The starting design was a nanobody (VHH) of 122 residues, seated against a fungal target, the beta/gamma crystallin 'Greek key' domain-containing protein from Aspergillus. It used all three of its CDR loops and part of its framework to cover an acidic surface made mostly of loops.

Target sequence: MRSSSFLILATALLPSAFARILSEVGTLYSGPNANGYKQWAKIDGRCRRLNPRLAENVGSLYIGEGASCDLFEDTRCEKYVYEVKPTGEDNLFDSGVGYISNSVRCDYFKDVYRVQDF

Starting nanobody sequence: QVQLVESGGGLVQAGGSLRLSCAASGLTDSIHYAGWFRQAPGKEREFVAAIAWDGRTKYADSVKGRFTISRDNSKNTQYLQMNSLKPEDTAVYYCAAHVPTTYKPVDVWNYWGQGTQVTVSS

Predicted starting complex, target first:
């Protein structure tokens, strides 16, 4: 009964991946791989200032198909840093992106058939 | 346009030190972050350190406490002081610049140097 325990533990980490990708929001984390403090950004094309715990400290970001999130160095979504495409980025520190981002804007792609045809 | 040139790489024994330099020319007033990246053979390029226009610094966890980024604005030059070097610090080191844009850029770091080899012997 204990010989399969290791395989079950690997499978049990899949709920983490499910929690990373939510409908209607991009999800930002202060650590890589969905670790640390969390902030949601509604997928509505509106600028969101990052919370103090995520400002210049974005470790990962997840976004569902049909949408993307832009990260910006200023707090008003005026100076582009990076676009995070589906299904997200596990480590934004390796590129330096997570150290220089202060606002986020998530929106659906133009010419959208994102939810209708699936 | 901004141009970046690294210097100061070389061979050093473990526990030793090196100082890398990155001289910038061109429209250097537009640089908001100046940074260092490294790429070891067979690995992805990774962030090492950055310094903002206003002097704020950021470091990768693997180098915190050992590496120090600094700049001399009168020379348009930034420096990476690397202390307590380990064999795993062996890589080509690149300086890079982030210039903010109002449009979506192709790359986060708009300008790159040619790279300088750092080799840390055990």
């Amino acid at each position: 009964m204990r010989s399969s325990s290791f395989l079950i533990l690997a499978t049990a980490l899949l709920p983490s991946a499910f929690a990373r990708i939510l409908s209607e929001v991009g999800t930002l984390y202060s650590g890589p791989n969905a670790n640390g403090y969390k902030q949601w950004a509604k997928i509505d094309g509106r600028c969101r200032r990052l919370n103090p715990r995520l400002a210049e400290n974005v470790g990962s970001l997840y976004i569902g198909e049909g949408a993307s999130c832009d990260l910006f160095e200023d707090t008003r979504c005026e100076k582009y840093v990076y676009e995070v495409k589906p299904t997200g980025e596990d480590n934004l520190f390796d590129s330096g992106v997570g150290y220089i981002s202060n606002s986020v804007r998530c929106d659906y792609f133009k010419d959208v058939y994102r939810v209708q045809d699936f | 346009q901004v141009q970046l040139v690294e210097s100061g790489g070389g061979l050093v024994q473990a526990g030793g030190s090196l100082r890398l330099s990155c001289a910038a020319s061109g429209l250097t007033d537009s640089i908001h972050y100046a940074g260092w990246f490294r790429q070891a053979p067979g690995k992805e390029r990774e962030f090492v350190a950055a310094i903002a226009w206003d002097g704020r610094t950021k470091y990768a966890d693997s180098v915190k406490g050992r590496f120090t980024i600094s700049r001399d604005n009168s020379k348009n030059t930034q420096y990476l002081q690397m202390n307590s070097l380990k064999p795993e610090d062996t890589a080509v080191y690149y300086c890079a610049a982030h210039v903010p844009t109002t449009y979506k850029p192709v790359d986060v770091w708009n300008y790159w140097g040619q790279g300088t080899q750092v080799t840390v012997s055990s």

All structures here were computer models, and all effects on binding were predicted from them rather than measured. Residues are numbered sequentially along each chain, without an antibody numbering scheme.

CDR3 made much of the interface. Its His98 hydrogen-bonded to target Glu73, its Thr101 paired backbone to backbone with target Tyr80, and its Lys104 formed salt bridges with target Asp70 and Glu83. In the same loop, Pro100, Pro105 and Val108 supplied packing, and Trp109 hydrogen-bonded to the backbone of target Ser95.

In CDR1, His32 and Tyr33 hydrogen-bonded to target Glu73 and Glu56, respectively, while Arg56 and Lys58 of CDR2 formed salt bridges with that same Glu56. From the framework, Phe37 and Phe47 lay against the target loop running from Asp94 to Gly96. This design was the first incumbent, meaning the best design so far, from which each mutant was made and against which it was judged.

Predicted affinity for the target after changing binder tyrosine 33 to arginine was greatly reduced. Besides bonding to target Glu56, the tyrosine had rested against target Ile100. Arginine might seem a natural partner for a glutamate, but this mutant could not be placed reliably on the target. A flexible, charged chain was apparently a poor substitute for the rigid ring.

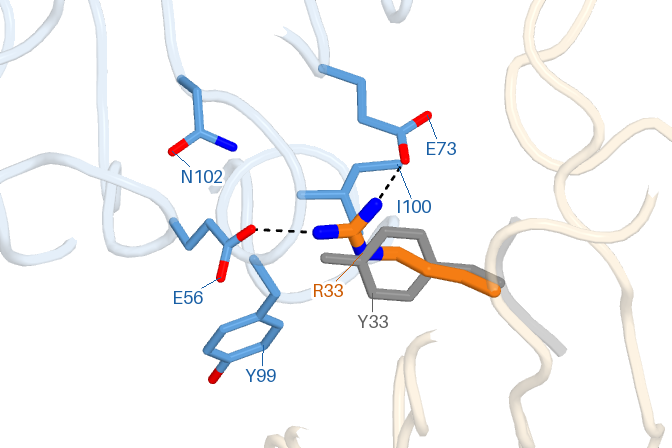
Binder tyrosine 33 to arginine, with the old side chain in gray, the new one in orange, and target Glu56, Glu73, Tyr99, Ile100 and Asn102 in blue. The close-ups each come from a single predicted structure, whose polar contacts are dashed; the text counts only contacts that most of the models share.

Against the target, the mutant with binder tyrosine 33 changed to phenylalanine was predicted to perform far worse than the incumbent. Phenylalanine retained the ring that had met target Ile100 and lacked only the hydroxyl, the group able to bond to target Glu56. Even so, no dependable binding mode emerged, which suggested that the polar tip mattered and that an aromatic ring alone was insufficient.

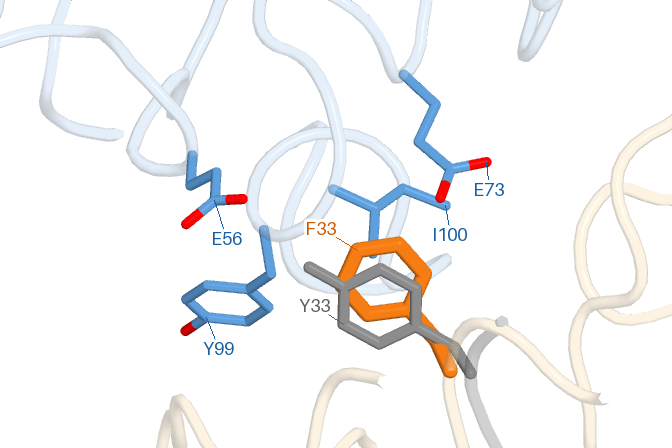
Binder tyrosine 33 to phenylalanine, with target Glu56, Glu73, Tyr99 and Ile100.

With binder proline 100 changed to glycine, the complex was expected to be less stable. The proline had lain against target Glu73 and Lys79, whereas the mutant's position on the target was uncertain. Proline restricts the backbone and glycine frees it, so the substitution may have loosened CDR3 as well as removing a packing surface.

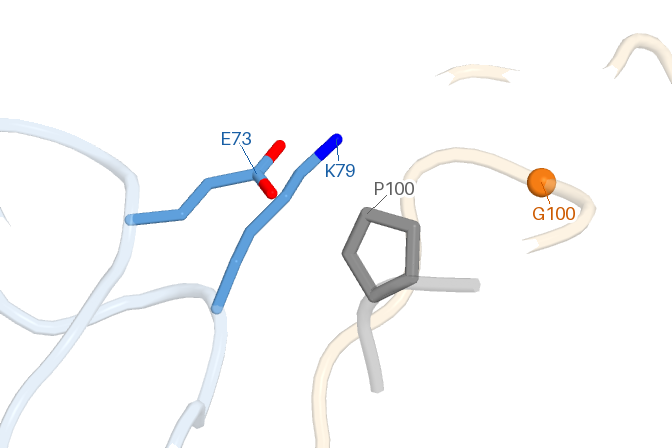
Binder proline 100 to glycine, overlaid on the earlier design's pose, with target Glu73 and Lys79.

There was reason to expect that changing binder tyrosine 103 to valine made binding weaker. This CDR3 residue only grazed target Tyr80, both before and after, so the contacts did not explain the loss. The tyrosine may have helped to support the shape of its own loop.

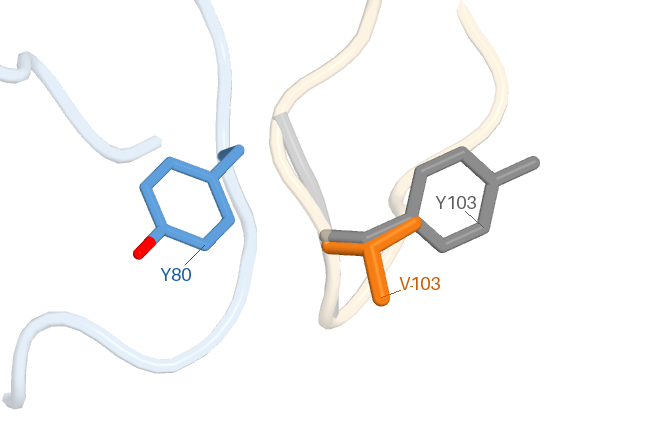
Binder tyrosine 103 to valine, beside target Tyr80.

After the paired binder substitutions tyrosine 59 to glutamate and proline 100 to leucine, computed affinity fell sharply. Tyr59 of CDR2 had only brushed target Tyr99, while the proline had contacted target Glu73 and Lys79. The mutant gave no trustworthy complex to inspect. Added negative charge near an acidic surface and an altered CDR3 backbone were both plausible causes, which this mutant alone could not separate.

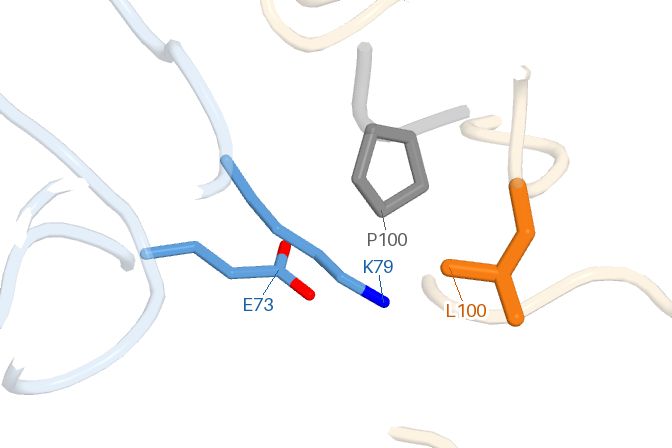
Binder proline 100 to leucine in the double mutant, overlaid on the earlier design's pose, with target Glu73 and Lys79.

The mutant with binder tyrosine 33 changed to valine performed far worse than the incumbent in the predictions, and its placement was unresolved. Valine is hydrophobic but short and without a polar tip. It probably could neither cover target Ile100 as the ring had nor reach toward target Glu56.

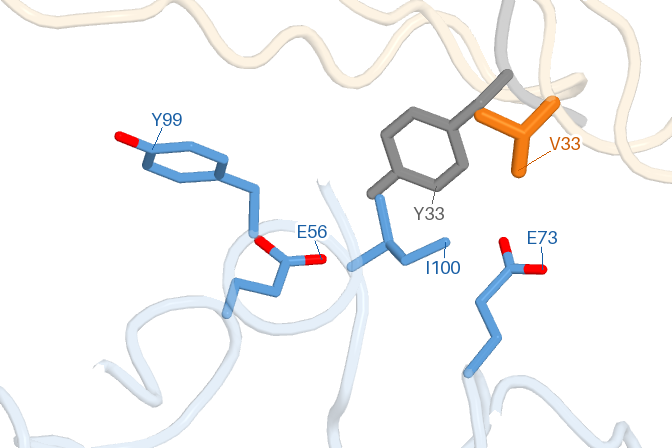
Binder tyrosine 33 to valine, with target Glu56, Glu73, Tyr99 and Ile100.

When the binder acquired proline 100 to leucine by itself, the modelled complex was much less stable. The proline's fit against target Glu73 and Lys79 gave way to an uncertain arrangement, so this substitution was damaging even with binder Tyr59 intact. Since both glycine and the larger leucine had lost ground, proline's compact ring and constrained backbone seemed to be what the position needed.

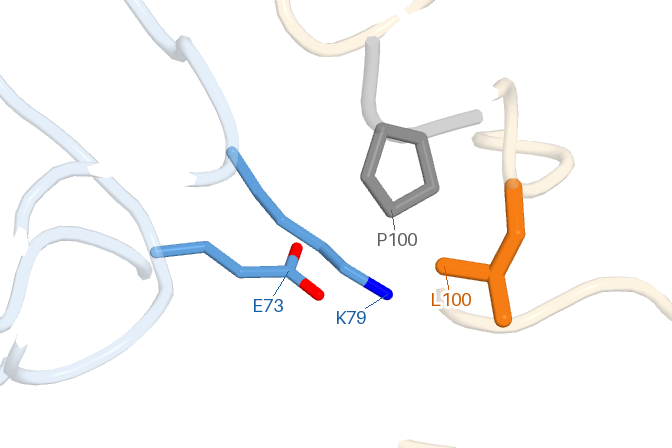
Binder proline 100 to leucine alone, superimposed on the earlier design's pose, with target Glu73 and Lys79.

Changing binder threonine 101 to tryptophan was expected to make binding much weaker. The threonine had shared a main-chain hydrogen bond with target Tyr80, and the mutant had no well-defined seat on the target. In principle tryptophan can make the same bond, but its bulk may have kept the two backbones from lining up.

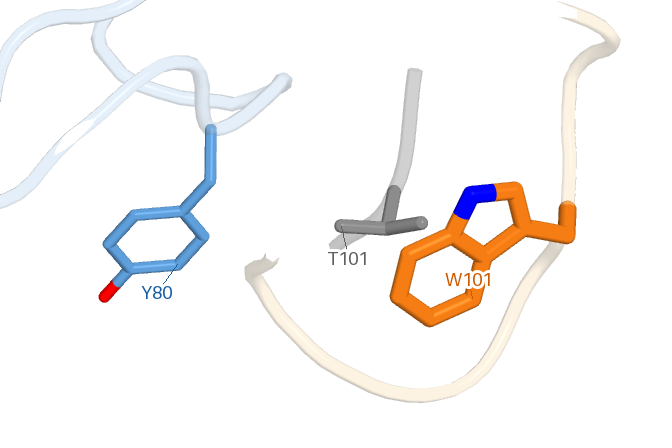
Binder threonine 101 to tryptophan, overlaid on the earlier design's pose, with target Tyr80.

Predicted affinity after changing binder threonine 101 to isoleucine was greatly reduced. The complex was too uncertain to show whether the backbone bond to target Tyr80 survived. Isoleucine branches at the beta carbon as threonine does, so branching was evidently not enough. Threonine's smaller size or its hydroxyl may have helped to set the local conformation.

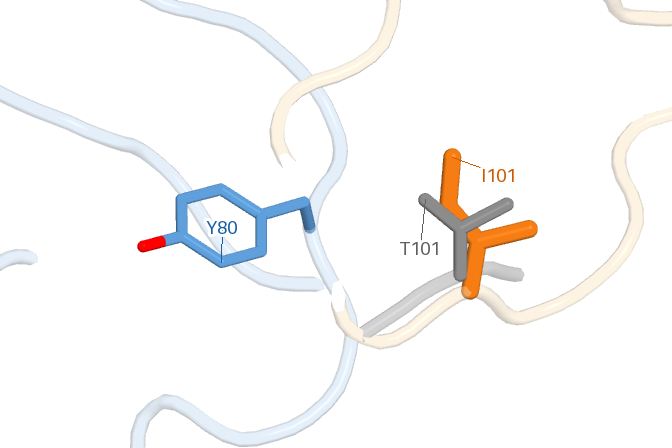
Binder threonine 101 to isoleucine, beside target Tyr80.

Against the target, the binder carrying both tyrosine 33 to aspartate and threonine 101 to aspartate was computed to perform far worse than the incumbent. The original residues had engaged target Glu56, Ile100 and Tyr80, and no convincing arrangement replaced those contacts. Repulsion between the new carboxylates and the acidic site was plausible. However, both positions had also rejected neutral replacements, so neither charge nor either substitution could be singled out.

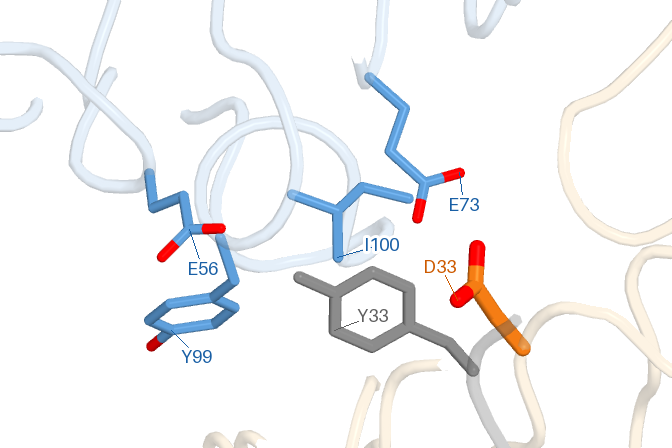
Binder tyrosine 33 to aspartate, with target Glu56, Glu73, Tyr99 and Ile100.

With the binder substitutions tyrosine 33 to phenylalanine and tyrosine 59 to phenylalanine, the complex was predicted to be much less stable. Each removed a hydroxyl, one from the residue bonded to target Glu56 and the other from a residue at the edge of target Tyr99. The binding geometry was left in doubt, as it had been with Phe33 alone, so the change at binder position 59 offered no evident rescue.

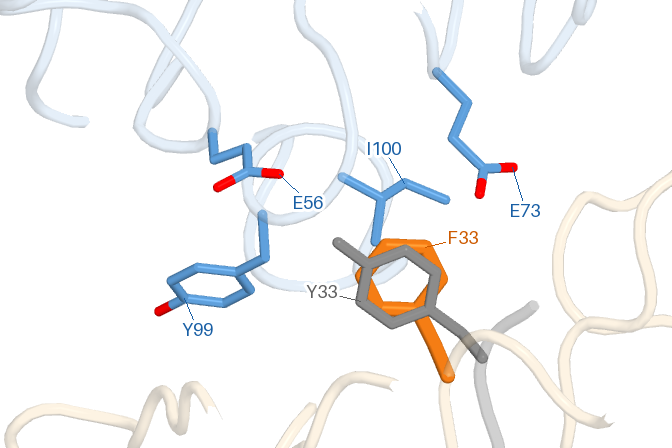
Binder tyrosine 33 to phenylalanine in the double mutant, with target Glu56, Glu73, Tyr99 and Ile100.

There was reason to expect that changing binder asparagine 110 to alanine made binding stronger. Neither residue touched the target consistently, so direct contacts gave no explanation. An indirect effect on CDR3, perhaps on the neighbouring binder Trp109, was possible. This mutant became the incumbent, and Ala110 was carried forward.

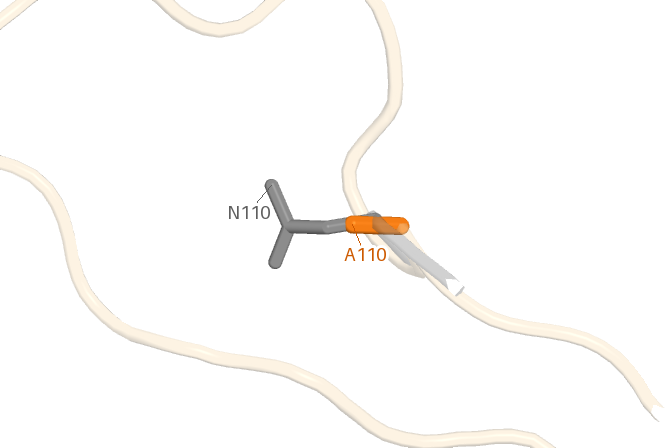
Binder asparagine 110 to alanine, with no target residue near enough to be drawn.

Modelled affinity after the binder substitutions arginine 56 to lysine and proline 105 to valine was improved. The lysine preserved the arginine's salt bridge to target Glu56 and also packed against that residue. The valine lay on the target's Tyr80, as the proline had. Each substitution thus kept the local chemistry, a cation beside an acid and a nonpolar group beside an aromatic residue. Neither was tested alone, so neither could take the credit, and both passed into the new incumbent.

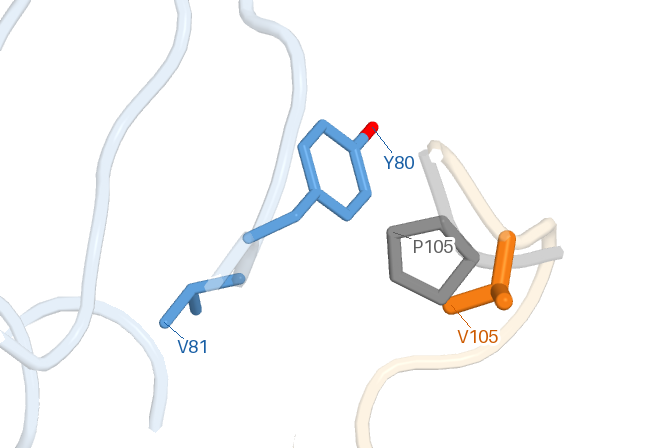
Binder proline 105 to valine, with target Tyr80 and Val81.

The mutant with binder valine 108 changed to alanine was predicted to perform better than the incumbent. Valine had touched target Val81, Tyr82 and Val97, whereas alanine reached only Val81. Meanwhile, binder His98 regained packing against target Val81, a contact seen in the starting design. The smaller side chain may have let CDR3 settle more comfortably on that strand, a reminder that touching more residues need not mean fitting better. Ala108 was kept.

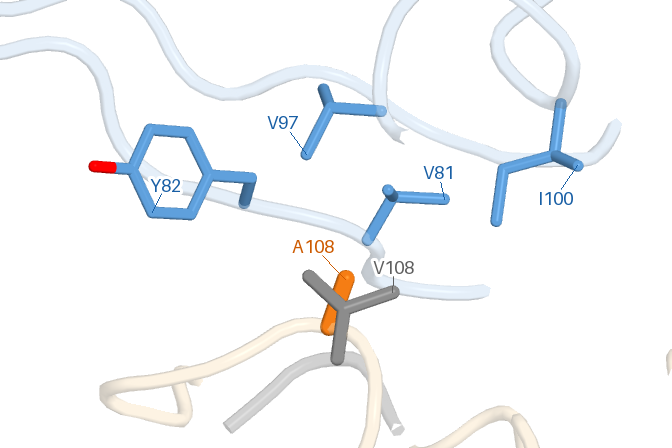
Binder valine 108 to alanine, with target Val81, Tyr82, Val97 and Ile100.

When this updated binder acquired tyrosine 33 to arginine, the computed complex was much less stable. In the incumbent, the tyrosine now lay against target Glu73 and Ile100, without its earlier hydrogen bond to Glu56. Arginine kept that packing and added salt bridges to target Glu56 and Glu73. However, binder Lys58 lost its own salt bridge to Glu56 and bonded to that residue's backbone instead.

The arginine may therefore have competed for an acid that already had partners. Because neutral replacements had also fared badly, the broader inference was that tyrosine's particular shape and polarity suited this position. The incumbent retained Tyr33.

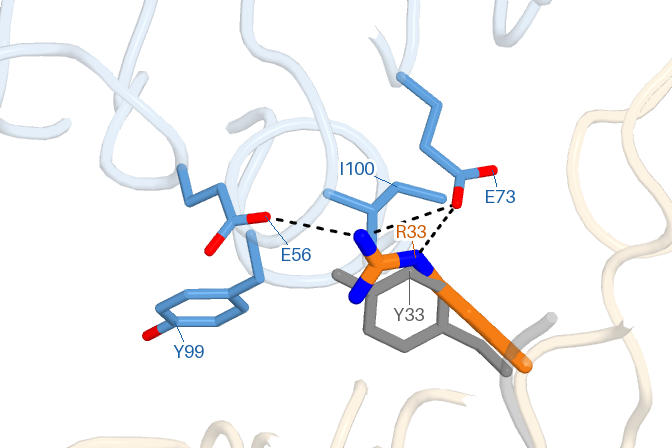
Binder tyrosine 33 to arginine, with target Glu56, Glu73, Tyr99 and Ile100.

Changing binder histidine 98 to arginine was expected to strengthen binding. Histidine had hydrogen-bonded to target Glu73 and rested against target Val81 and Ile100. Arginine gave up the Ile100 contact but stayed on Val81, formed a salt bridge with Glu73 and hydrogen-bonded to the backbone of target Tyr80. Its length and its charged, hydrogen-donating end probably let it serve the acid and the backbone together. This mutant became the incumbent.

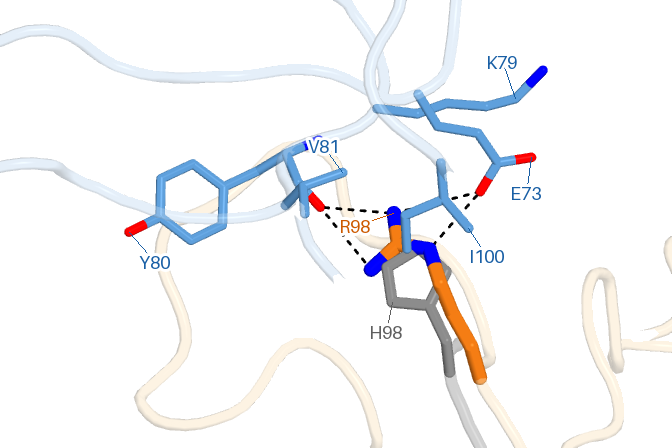
Binder histidine 98 to arginine, with target Glu73, Lys79, Tyr80, Val81 and Ile100.

Predicted affinity after changing binder tyrosine 33 to serine was greatly reduced. The tyrosine had still been lying against target Glu73 and Ile100, and the serine mutant could not be positioned with any certainty. Serine offered a hydroxyl without a ring, just as phenylalanine had offered a ring without a hydroxyl. Together, these results suggested that the position needed both.

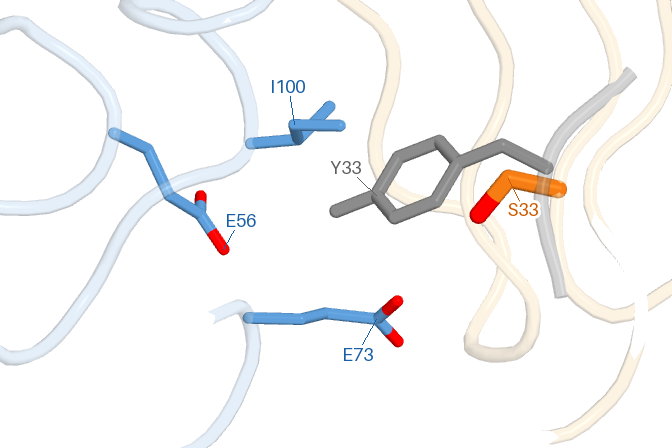
Binder tyrosine 33 to serine, overlaid on the earlier design's pose, with target Glu56, Glu73 and Ile100.

The best design overall combined arginine 56 to lysine, histidine 98 to arginine, proline 105 to valine, valine 108 to alanine and asparagine 110 to alanine. It was predicted to bind far better than the starting nanobody, and its interface was modelled with confidence.

Final nanobody sequence: QVQLVESGGGLVQAGGSLRLSCAASGLTDSIHYAGWFRQAPGKEREFVAAIAWDGKTKYADSVKGRFTISRDNSKNTQYLQMNSLKPEDTAVYYCAARVPTTYKVVDAWAYWGQGTQVTVSS

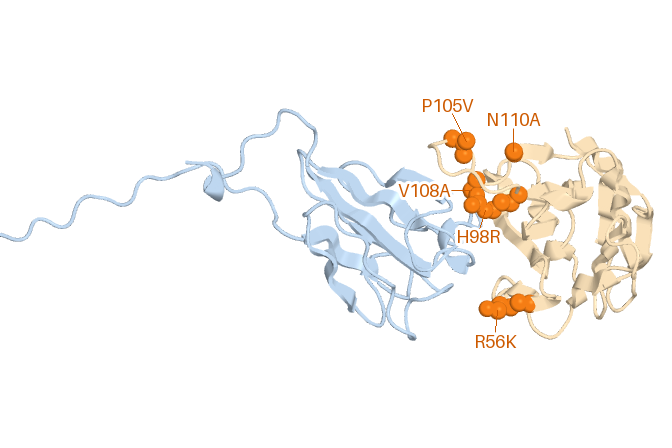
The whole final complex, with the target in pale blue, the binder in pale orange and the side chains that differ from the start as orange spheres.

Against this target, the predictions favored positive charge at particular binder positions: lysines at 56 and 58 for target Glu56, arginine at 98 for target Glu73, and lysine at 104 for target Asp70 and Glu83. They also favored modest nonpolar side chains in CDR3, with valine at 105 on target Tyr80 (tested only together with Lys56), alanine at 108 on target Val81, and alanine at 110 without steady contact. Binder His32 held target Glu73, and binder Phe37, Phe47 and Trp109 held the target loop around Ser95, although these, like Lys58 and Lys104, were never varied.

The predictions also favored keeping binder Tyr33 against target Glu73 and Ile100, binder Pro100 against target Lys79, and binder Thr101 paired with the backbone of target Tyr80, along with the peripheral binder Tyr103. The changes to avoid were every replacement tried at position 33, glycine or leucine at 100, bulkier or acidic residues at 101, and valine at 103. Even on this acidic surface, added positive charge was predicted to help where it built on an existing contact at position 98, and to do harm where it displaced the tyrosine at position 33.